# Side-chain replacements in a nanobody modelled against a Gfo/Idh/MocA family protein

A lone tryptophan marked the binding site on the target, a Gfo/Idh/MocA family protein from Tetragenococcus koreensis, whose sequence here may be a single domain. It lay on a largely nonpolar patch of strands, and the site extended to a helix and the C-terminal loop.

Target: MRNYQWGIIGTGDIAHQFVSQFKNNQSSISGVAARNFEKTKAFAQEYSIPSAYETVEELLDNPEIDMVYVAVPNNIHHYYITKSLQKGKHVLCGMCQIF

Starting nanobody: EVQLQASGGGLVQPGGSLRLSCAASGINLRFANLSWYRQAPGKQREVVATILGSSYIVYQDSVEGRFTISRDMAKNTVYLQMNSLKPEDTAVYFCNALDFLRNFETYWGQGTQVTVSS

Predicted starting complex, target first:
Amino acid sequence: MRNYQWGIIGTGDIAHQFVSQFKNNQSSISGVAARNFEKTKAFAQEYSIPSAYETVEELLDNPEIDMVYVAVPNNIHHYYITKSLQKGKHVLCGMCQIF
Amino acid sequence: EVQLQASGGGLVQPGGSLRLSCAASGINLRFANLSWYRQAPGKQREVVATILGSSYIVYQDSVEGRFTISRDMAKNTVYLQMNSLKPEDTAVYFCNALDFLRNFETYWGQGTQVTVSS
């Protein structure tokens, strides 16, 4: 199994659900970004995430992040999914995944 | 063991078409994100098309309208239909799967060469 570093885009209910249930022996959540930086910082503090980024672009520019969980509403998730893929990240989308 | 076997590359003239196939075994494509990537000589590997989950599809701007990603669940195979090919599409093409059922592990197929040249 490969060790993946995850970034979270968004701080709403879908993001809370994902992060609170995240368990992986070889992976970790290393960063979070959203449009409201104060909410981003509070989210990072709540879940002990090492980095809160001021912008999503800063998160996506970090080469140490491998995987991105896009936890924003459907009406704006296409933009973030597309940008994340363009920056070479693997993407999970909380509003478009089926389990 | 997960295996992805990409095929269908070749030499075509500008304006031509190719259909790439990626046969998968050991993975259920219903529960995976499926992508085609390409890498041209001297360039970084870039995403071309992705199916996220059941039906959410994203294309790179330069191929939208010309390329179509699809899958056949009965054959457990992912396709890339490439129409109106340009010299700029010359690259090694790779398929990728991100498996939801195996802790989000990613799997890569071997590359298949596509060359678009007069």

All structures were computed, and each outcome came from comparing predicted interfaces rather than from measurement. Residues were numbered sequentially along each chain, not by an antibody scheme.

At the start, the binder's CDR3 covered target strand residues Tyr4, Trp6, Met67, His90 and Leu92, while CDR2 lay against the helix bearing His78, Ile81 and Leu85. Each step was made on the best design so far, called the working design, and compared with it.

## 1. N33F

With N33F in CDR1, the nanobody was predicted to bind far more weakly. Asn33 had hydrogen-bonded to the backbone of target Val91, and the variant could not be placed reliably. Phenylalanine cannot make that bond and may also have crowded the strand.

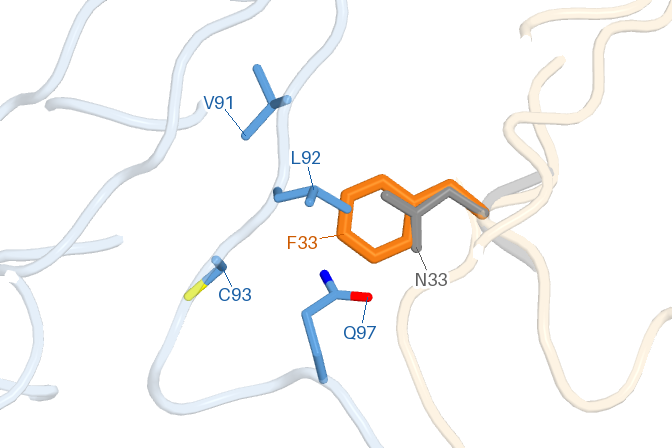
N33F overlaid on the earlier pose, with the old side chain gray, the new one orange, and target Val91, Leu92, Cys93 and Gln97 blue. Here and below, any dashes link polar atoms that lie close in one sampled model; the discussion ignores those that don't recur across predictions.

## 2. T106Q

The CDR3 replacement T106Q sharply weakened predicted binding. Thr106 had touched target His90 and bonded to Tyr4 through both backbone and side chain. No dependable pose emerged with glutamine, whose longer polar chain probably fitted poorly there.

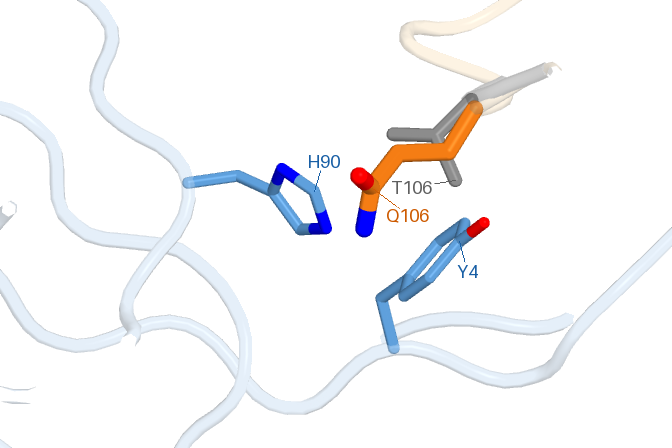
T106Q overlaid on the earlier pose beside target Tyr4 and His90.

## 3. L98S

L98S, also in CDR3, was predicted to bind much more weakly. Leu98 had rested against target Met67 and His90, whereas the variant's placement was uncertain. Small, polar serine likely left that surface uncovered.

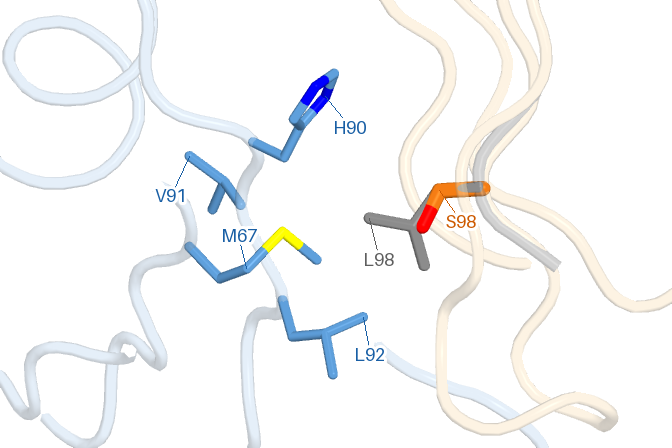
L98S overlaid on the earlier pose near target Met67, His90, Val91 and Leu92.

## 4. T106V

T106V was predicted to bind far more tightly and became the working design. Valine gave up threonine's side-chain hydrogen bond to target Tyr4, kept the backbone bond, and nestled against Tyr4, Met67 and His90. Binder Leu98 also reached target Leu92. Exchanging a hydroxyl for a methyl preserved the branched shape and apparently suited these nonpolar surroundings.

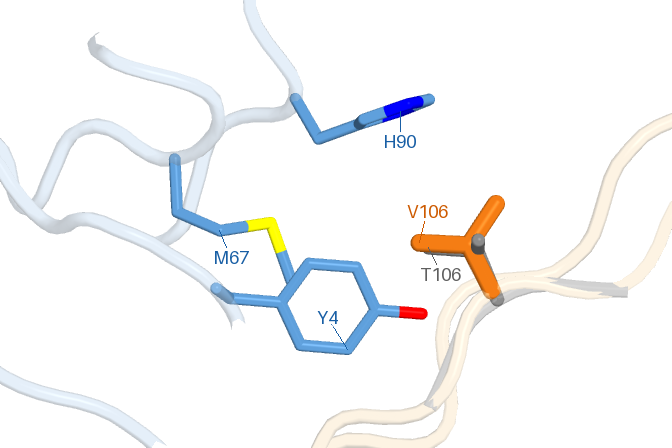
T106V among target Tyr4, Met67 and His90.

## 5. Y56H

Predicted binding was essentially unchanged by Y56H in CDR2, so tyrosine stayed. Tyr56 had contacted target His77, His78, Ile81 and Cys96, with a hydrogen bond to His78. Histidine retained only Cys96, although a new contact between binder Val58 and target Thr82 may have compensated.

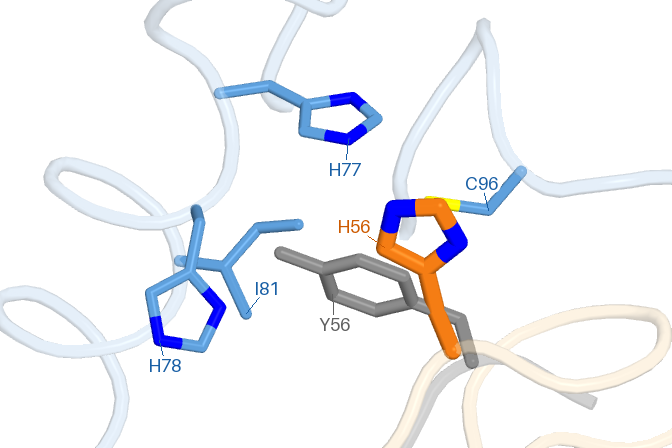
Y56H with target His77, His78, Ile81 and Cys96.

## 6. V106S

The V106S variant was predicted to bind far more weakly. Serine touched and hydrogen-bonded to target His90 but lost the backbone bond to Tyr4 and the packing against Tyr4 and Met67. A polar bond seemed a poor substitute for valine's nonpolar bulk.

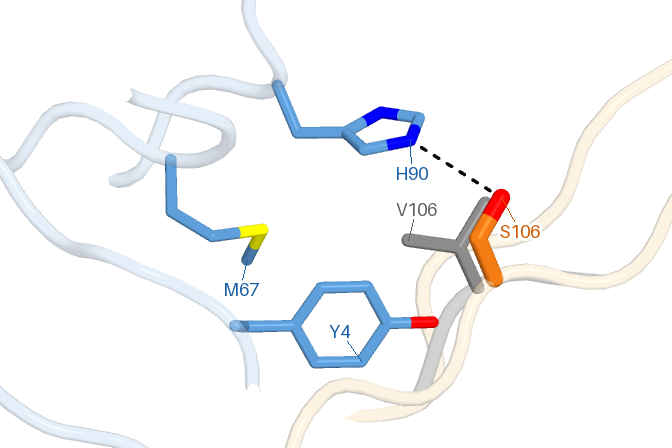
V106S beside target Tyr4, Met67 and His90.

## 7. L52V

L52V in CDR2 weakened predicted binding. Leucine had reached target Ile81 and Val91, while the shorter valine met Cys96 instead. Reduced reach may have been responsible, and new helix contacts from binder Thr50 and Val58 did not make up the difference.

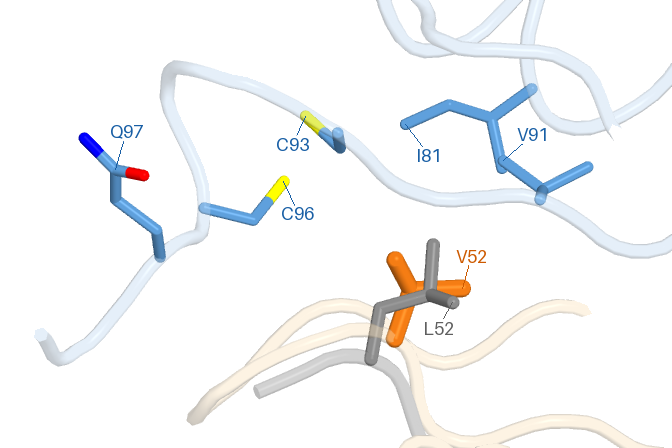
L52V near target Ile81, Val91 and Cys96.

## 8. R30N and F31P

Together, the CDR1 replacements R30N and F31P left predicted binding about level and were not kept. Neither residue at position 30 engaged the target steadily. Proline lost the contact of Phe31 with target Phe99, while binder Val58 gained one with target His78.

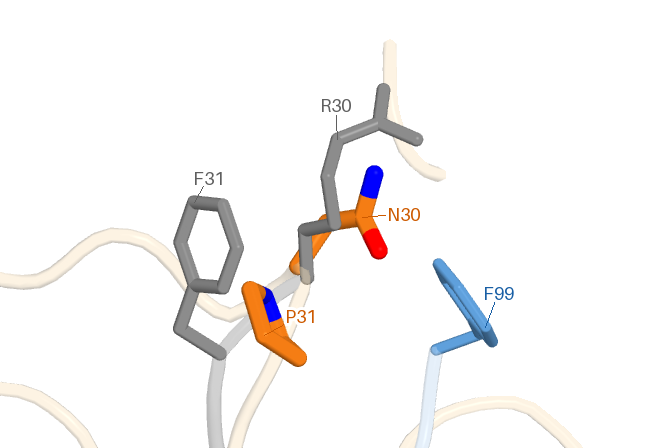
R30N and F31P with target Phe99.

## 9. F31L and F104M

Pairing F31L with F104M made little difference to predicted binding, and the working design stood. Leu31 lost hold of target Phe99, but Met104 in CDR3 covered target Trp6 and Leu92 as phenylalanine had. A flexible nonpolar chain appeared able to stand in for the ring.

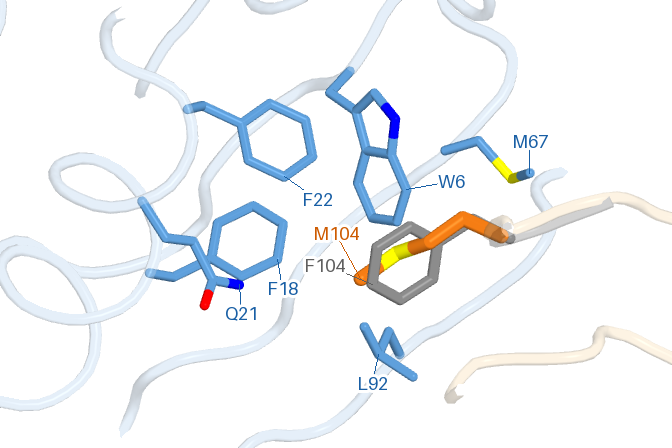
F104M with target residues including Trp6, Met67 and Leu92.

## 10. R30G

R30G was predicted to bind about as tightly and was set aside. Arginine had no stable partner, and glycine only grazed target Phe99, suggesting that the charged side chain contributed little.

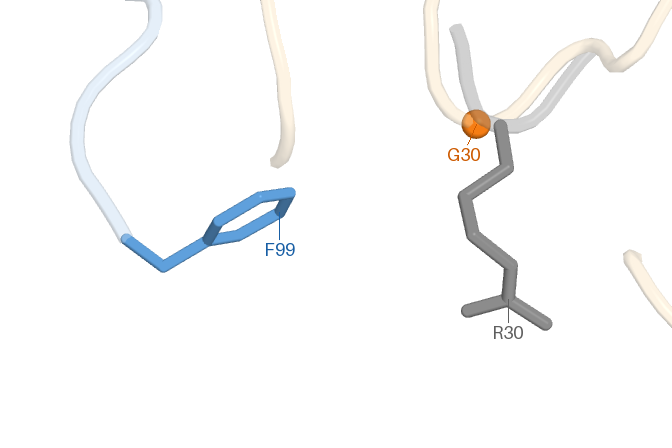
R30G near target Phe99.

## 11. V106E

With V106E, the design was predicted to bind more weakly. Glutamate formed a salt bridge with target Arg2 and a hydrogen bond to His90 but lost valine's contacts with Tyr4 and Met67. Binder Phe104 took up packing and a backbone bond with target Tyr4. These gains may explain why glutamate cost less than serine.

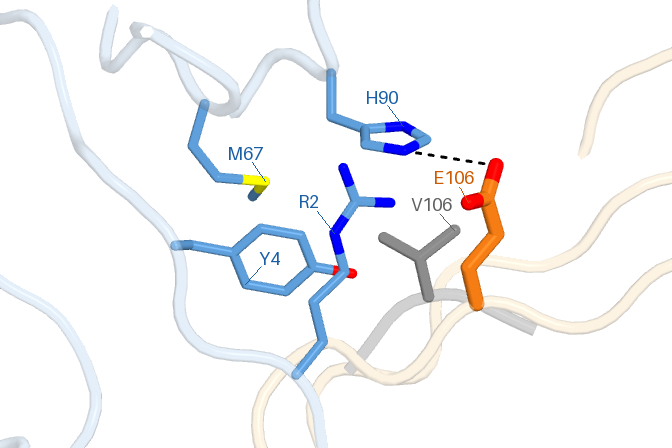
V106E with target Arg2, Tyr4, Met67 and His90.

## 12. T50S

The CDR2 replacement T50S had no clear effect on predicted binding and was not adopted. Both side chains merely brushed target Leu85. Binder Leu98 lost its contact with target Leu92, which therefore seemed dispensable.

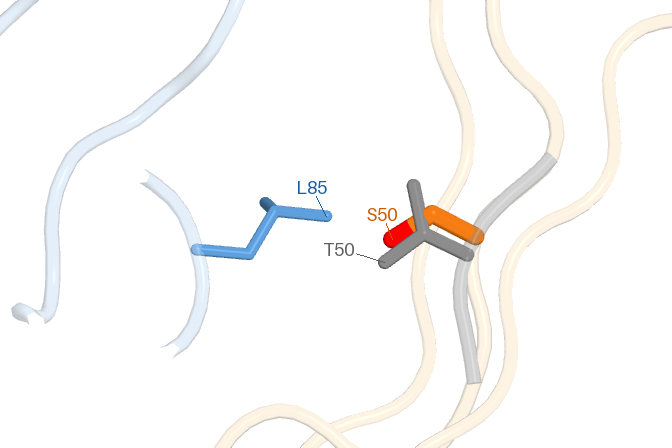
T50S beside target Leu85.

## 13. F31I

Predicted binding held steady with F31I, and Phe31 was retained. Isoleucine lost the contact with target Phe99, while binder Val58 gained target Thr82. Along with the proline and leucine variants, this suggested that position 31 carried little of the interface.

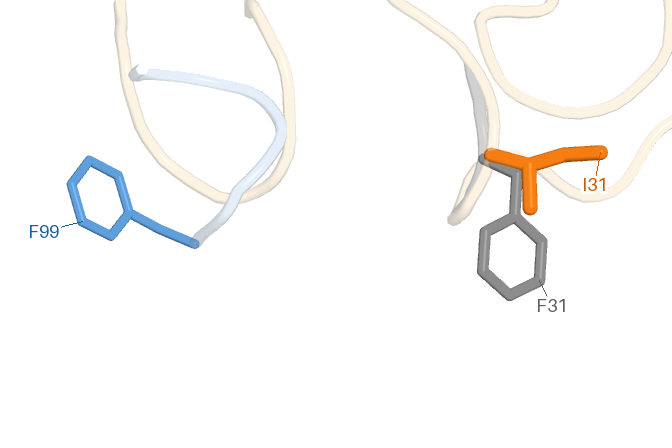
F31I with target Phe99.

## 14. Y56L and L98I

Combining Y56L and L98I gave a design predicted to bind far more weakly. Leu56 only skimmed tyrosine's former partners and lacked its bond to target His78. Ile98 contacted target Met67, His90 and Leu92, but binder Val106 lost its backbone bond to target Tyr4. Either replacement, or both, could have caused the decline.

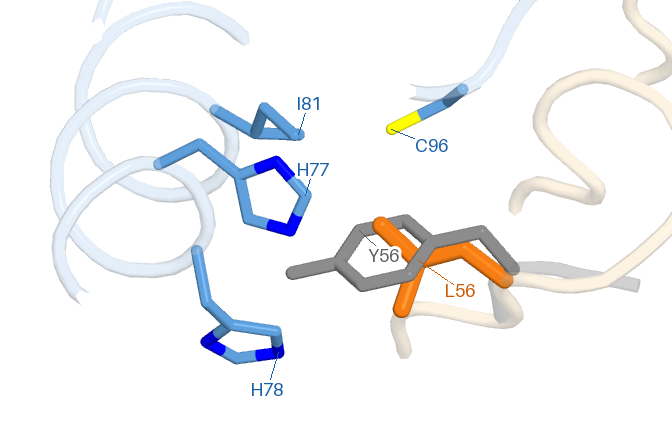
Y56L beside target His77, His78, Ile81 and Cys96.

## 15. F100N

F100N in CDR3 was predicted to bind comparably and was not carried forward. Asparagine kept contact with target Leu92 and Gln97 and lost Phe99. Its new hydrogen bond to Gln97 plausibly balanced the missing ring.

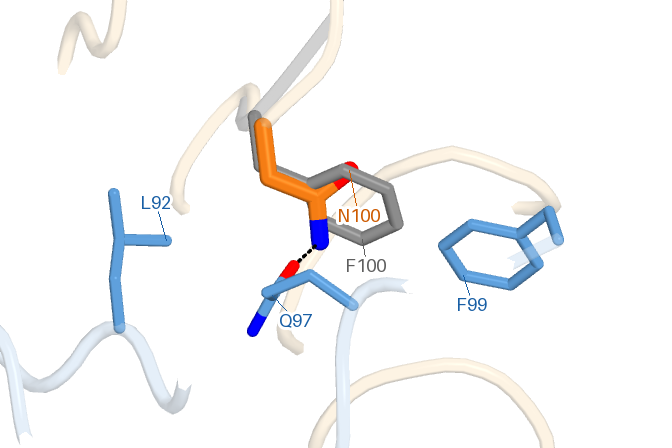
F100N among target Leu92, Gln97 and Phe99.

## 16. Y56I and V58A

Predicted binding fell steeply when Y56I was combined with V58A. Tyr56 had lain against target His78 and Ile81, and Val58 against Leu85, but the variant found no reliable pose. Shrinking both probably removed too much support along the helix, though their effects could not be separated.

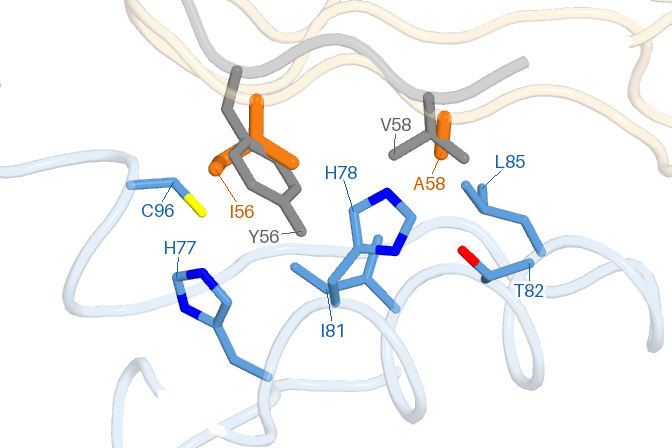
Y56I and V58A with target residues including His78, Ile81, Thr82 and Leu85.

## 17. S54D and L98F

The variant carrying S54D and L98F was predicted to bind more tightly, and both replacements entered the working design. In CDR2, Ser54 had lightly touched the target's C-terminal loop, whereas Asp54 made no lasting contact. Phe98 kept target Met67 and exchanged Leu92 for Trp6, His90 and Val91.

Elsewhere, binder Thr50 and Val58 gained helix contacts, while Phe31 left target Phe99 and Val106 left target Met67. Broader coverage of the strands by the ring was a plausible cause of the gain, but neither replacement was tested alone.

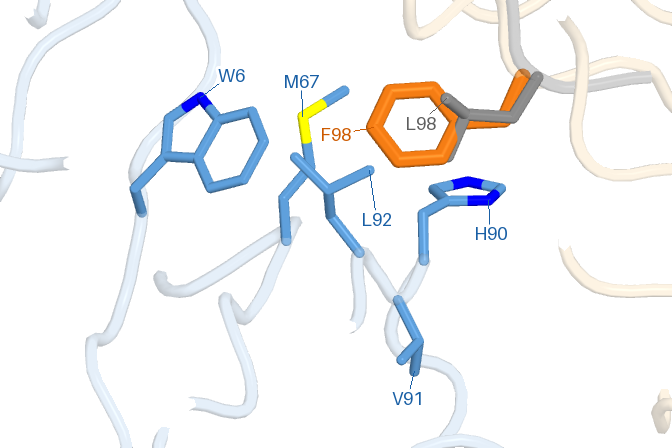
L98F among target Trp6, Met67, His90, Val91 and Leu92.

## 18. Y56R and F100L

Y56R with F100L left predicted binding much the same, and neither was kept. Arg56 lost the bond to target His78 and firm contact with Ile81, and Leu100 only grazed target Leu92. Binder Leu52 also parted from target Ile81 and Val91. The framework may have compensated, as Tyr37 bonded to the backbone of target Gly88 and Val47 moved from target Leu85 to Gln86 and Gly88.

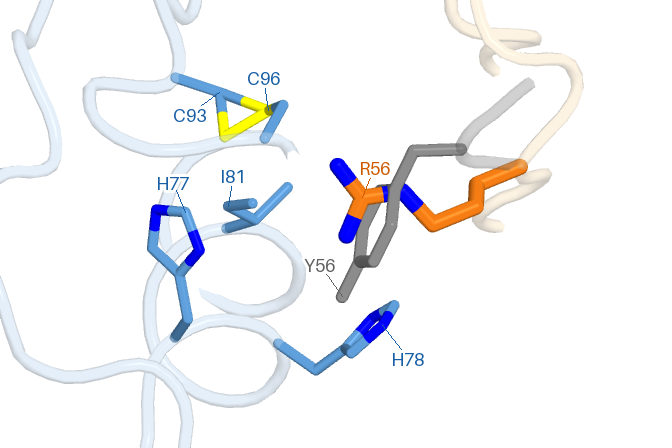
Y56R near target His78, Ile81, Cys93 and Cys96.

## 19. G53S

With G53S in CDR2, the nanobody was predicted to bind more tightly, and the replacement was kept. Glycine had scarcely reached target Gln97, whereas serine hydrogen-bonded to it, probably helping to anchor the loop. Binder Tyr56 gained a bond to target Thr82, and the Tyr59 backbone one to target Gln86. Binder Val47 shifted from target Leu85 to Gln86, and Leu52 lost target Ile81 and Val91, so the benefit may have reflected a wider resettling.

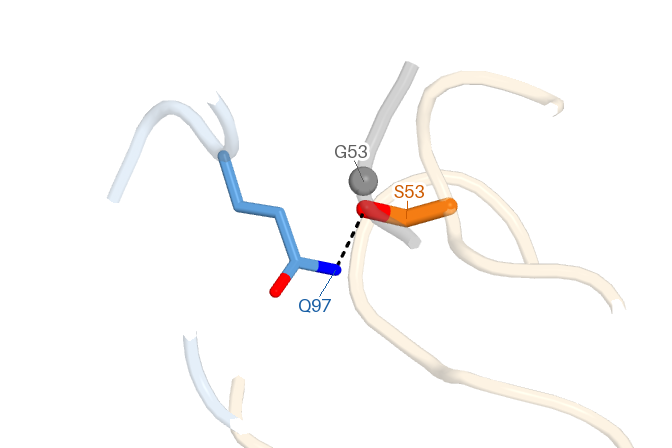
G53S beside target Gln97.

## The resulting design and the target's preferences

The best design carried G53S, S54D, L98F and T106V. Its interface was modelled with confidence, and it was predicted to bind far more tightly than the starting nanobody.

Final nanobody: EVQLQASGGGLVQPGGSLRLSCAASGINLRFANLSWYRQAPGKQREVVATILSDSYIVYQDSVEGRFTISRDMAKNTVYLQMNSLKPEDTAVYFCNAFDFLRNFEVYWGQGTQVTVSS

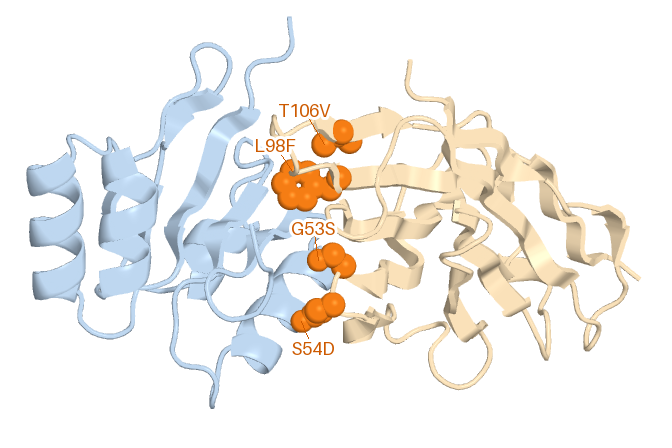
The final complex, with the target pale blue, the binder pale orange and the side chains that differ from the start as orange spheres.

The predictions favored nonpolar CDR3 side chains over the target's strands: compact valine at 106 against Tyr4 and His90, a large hydrophobic residue at 98 against Met67, and phenylalanine or methionine at 104 against Trp6 and Leu92. Phenylalanine at 98 did best, though only in company with Asp54. Small polar residues were favored where they had partners, with Asn33 bonding to the backbone of target Val91 and Ser53 to target Gln97.

Along the helix, the predictions supported retaining binder Tyr56 and Val58. Variants with histidine or arginine at 56 were tolerated, while those with leucine or isoleucine, each carrying a second replacement, fared poorly. Binder positions 30, 31, 50 and 100 accepted the changes tried. The predictions argued against polar or charged residues at 106, serine at 98, a bulky ring at 33 and shortening Leu52 to valine.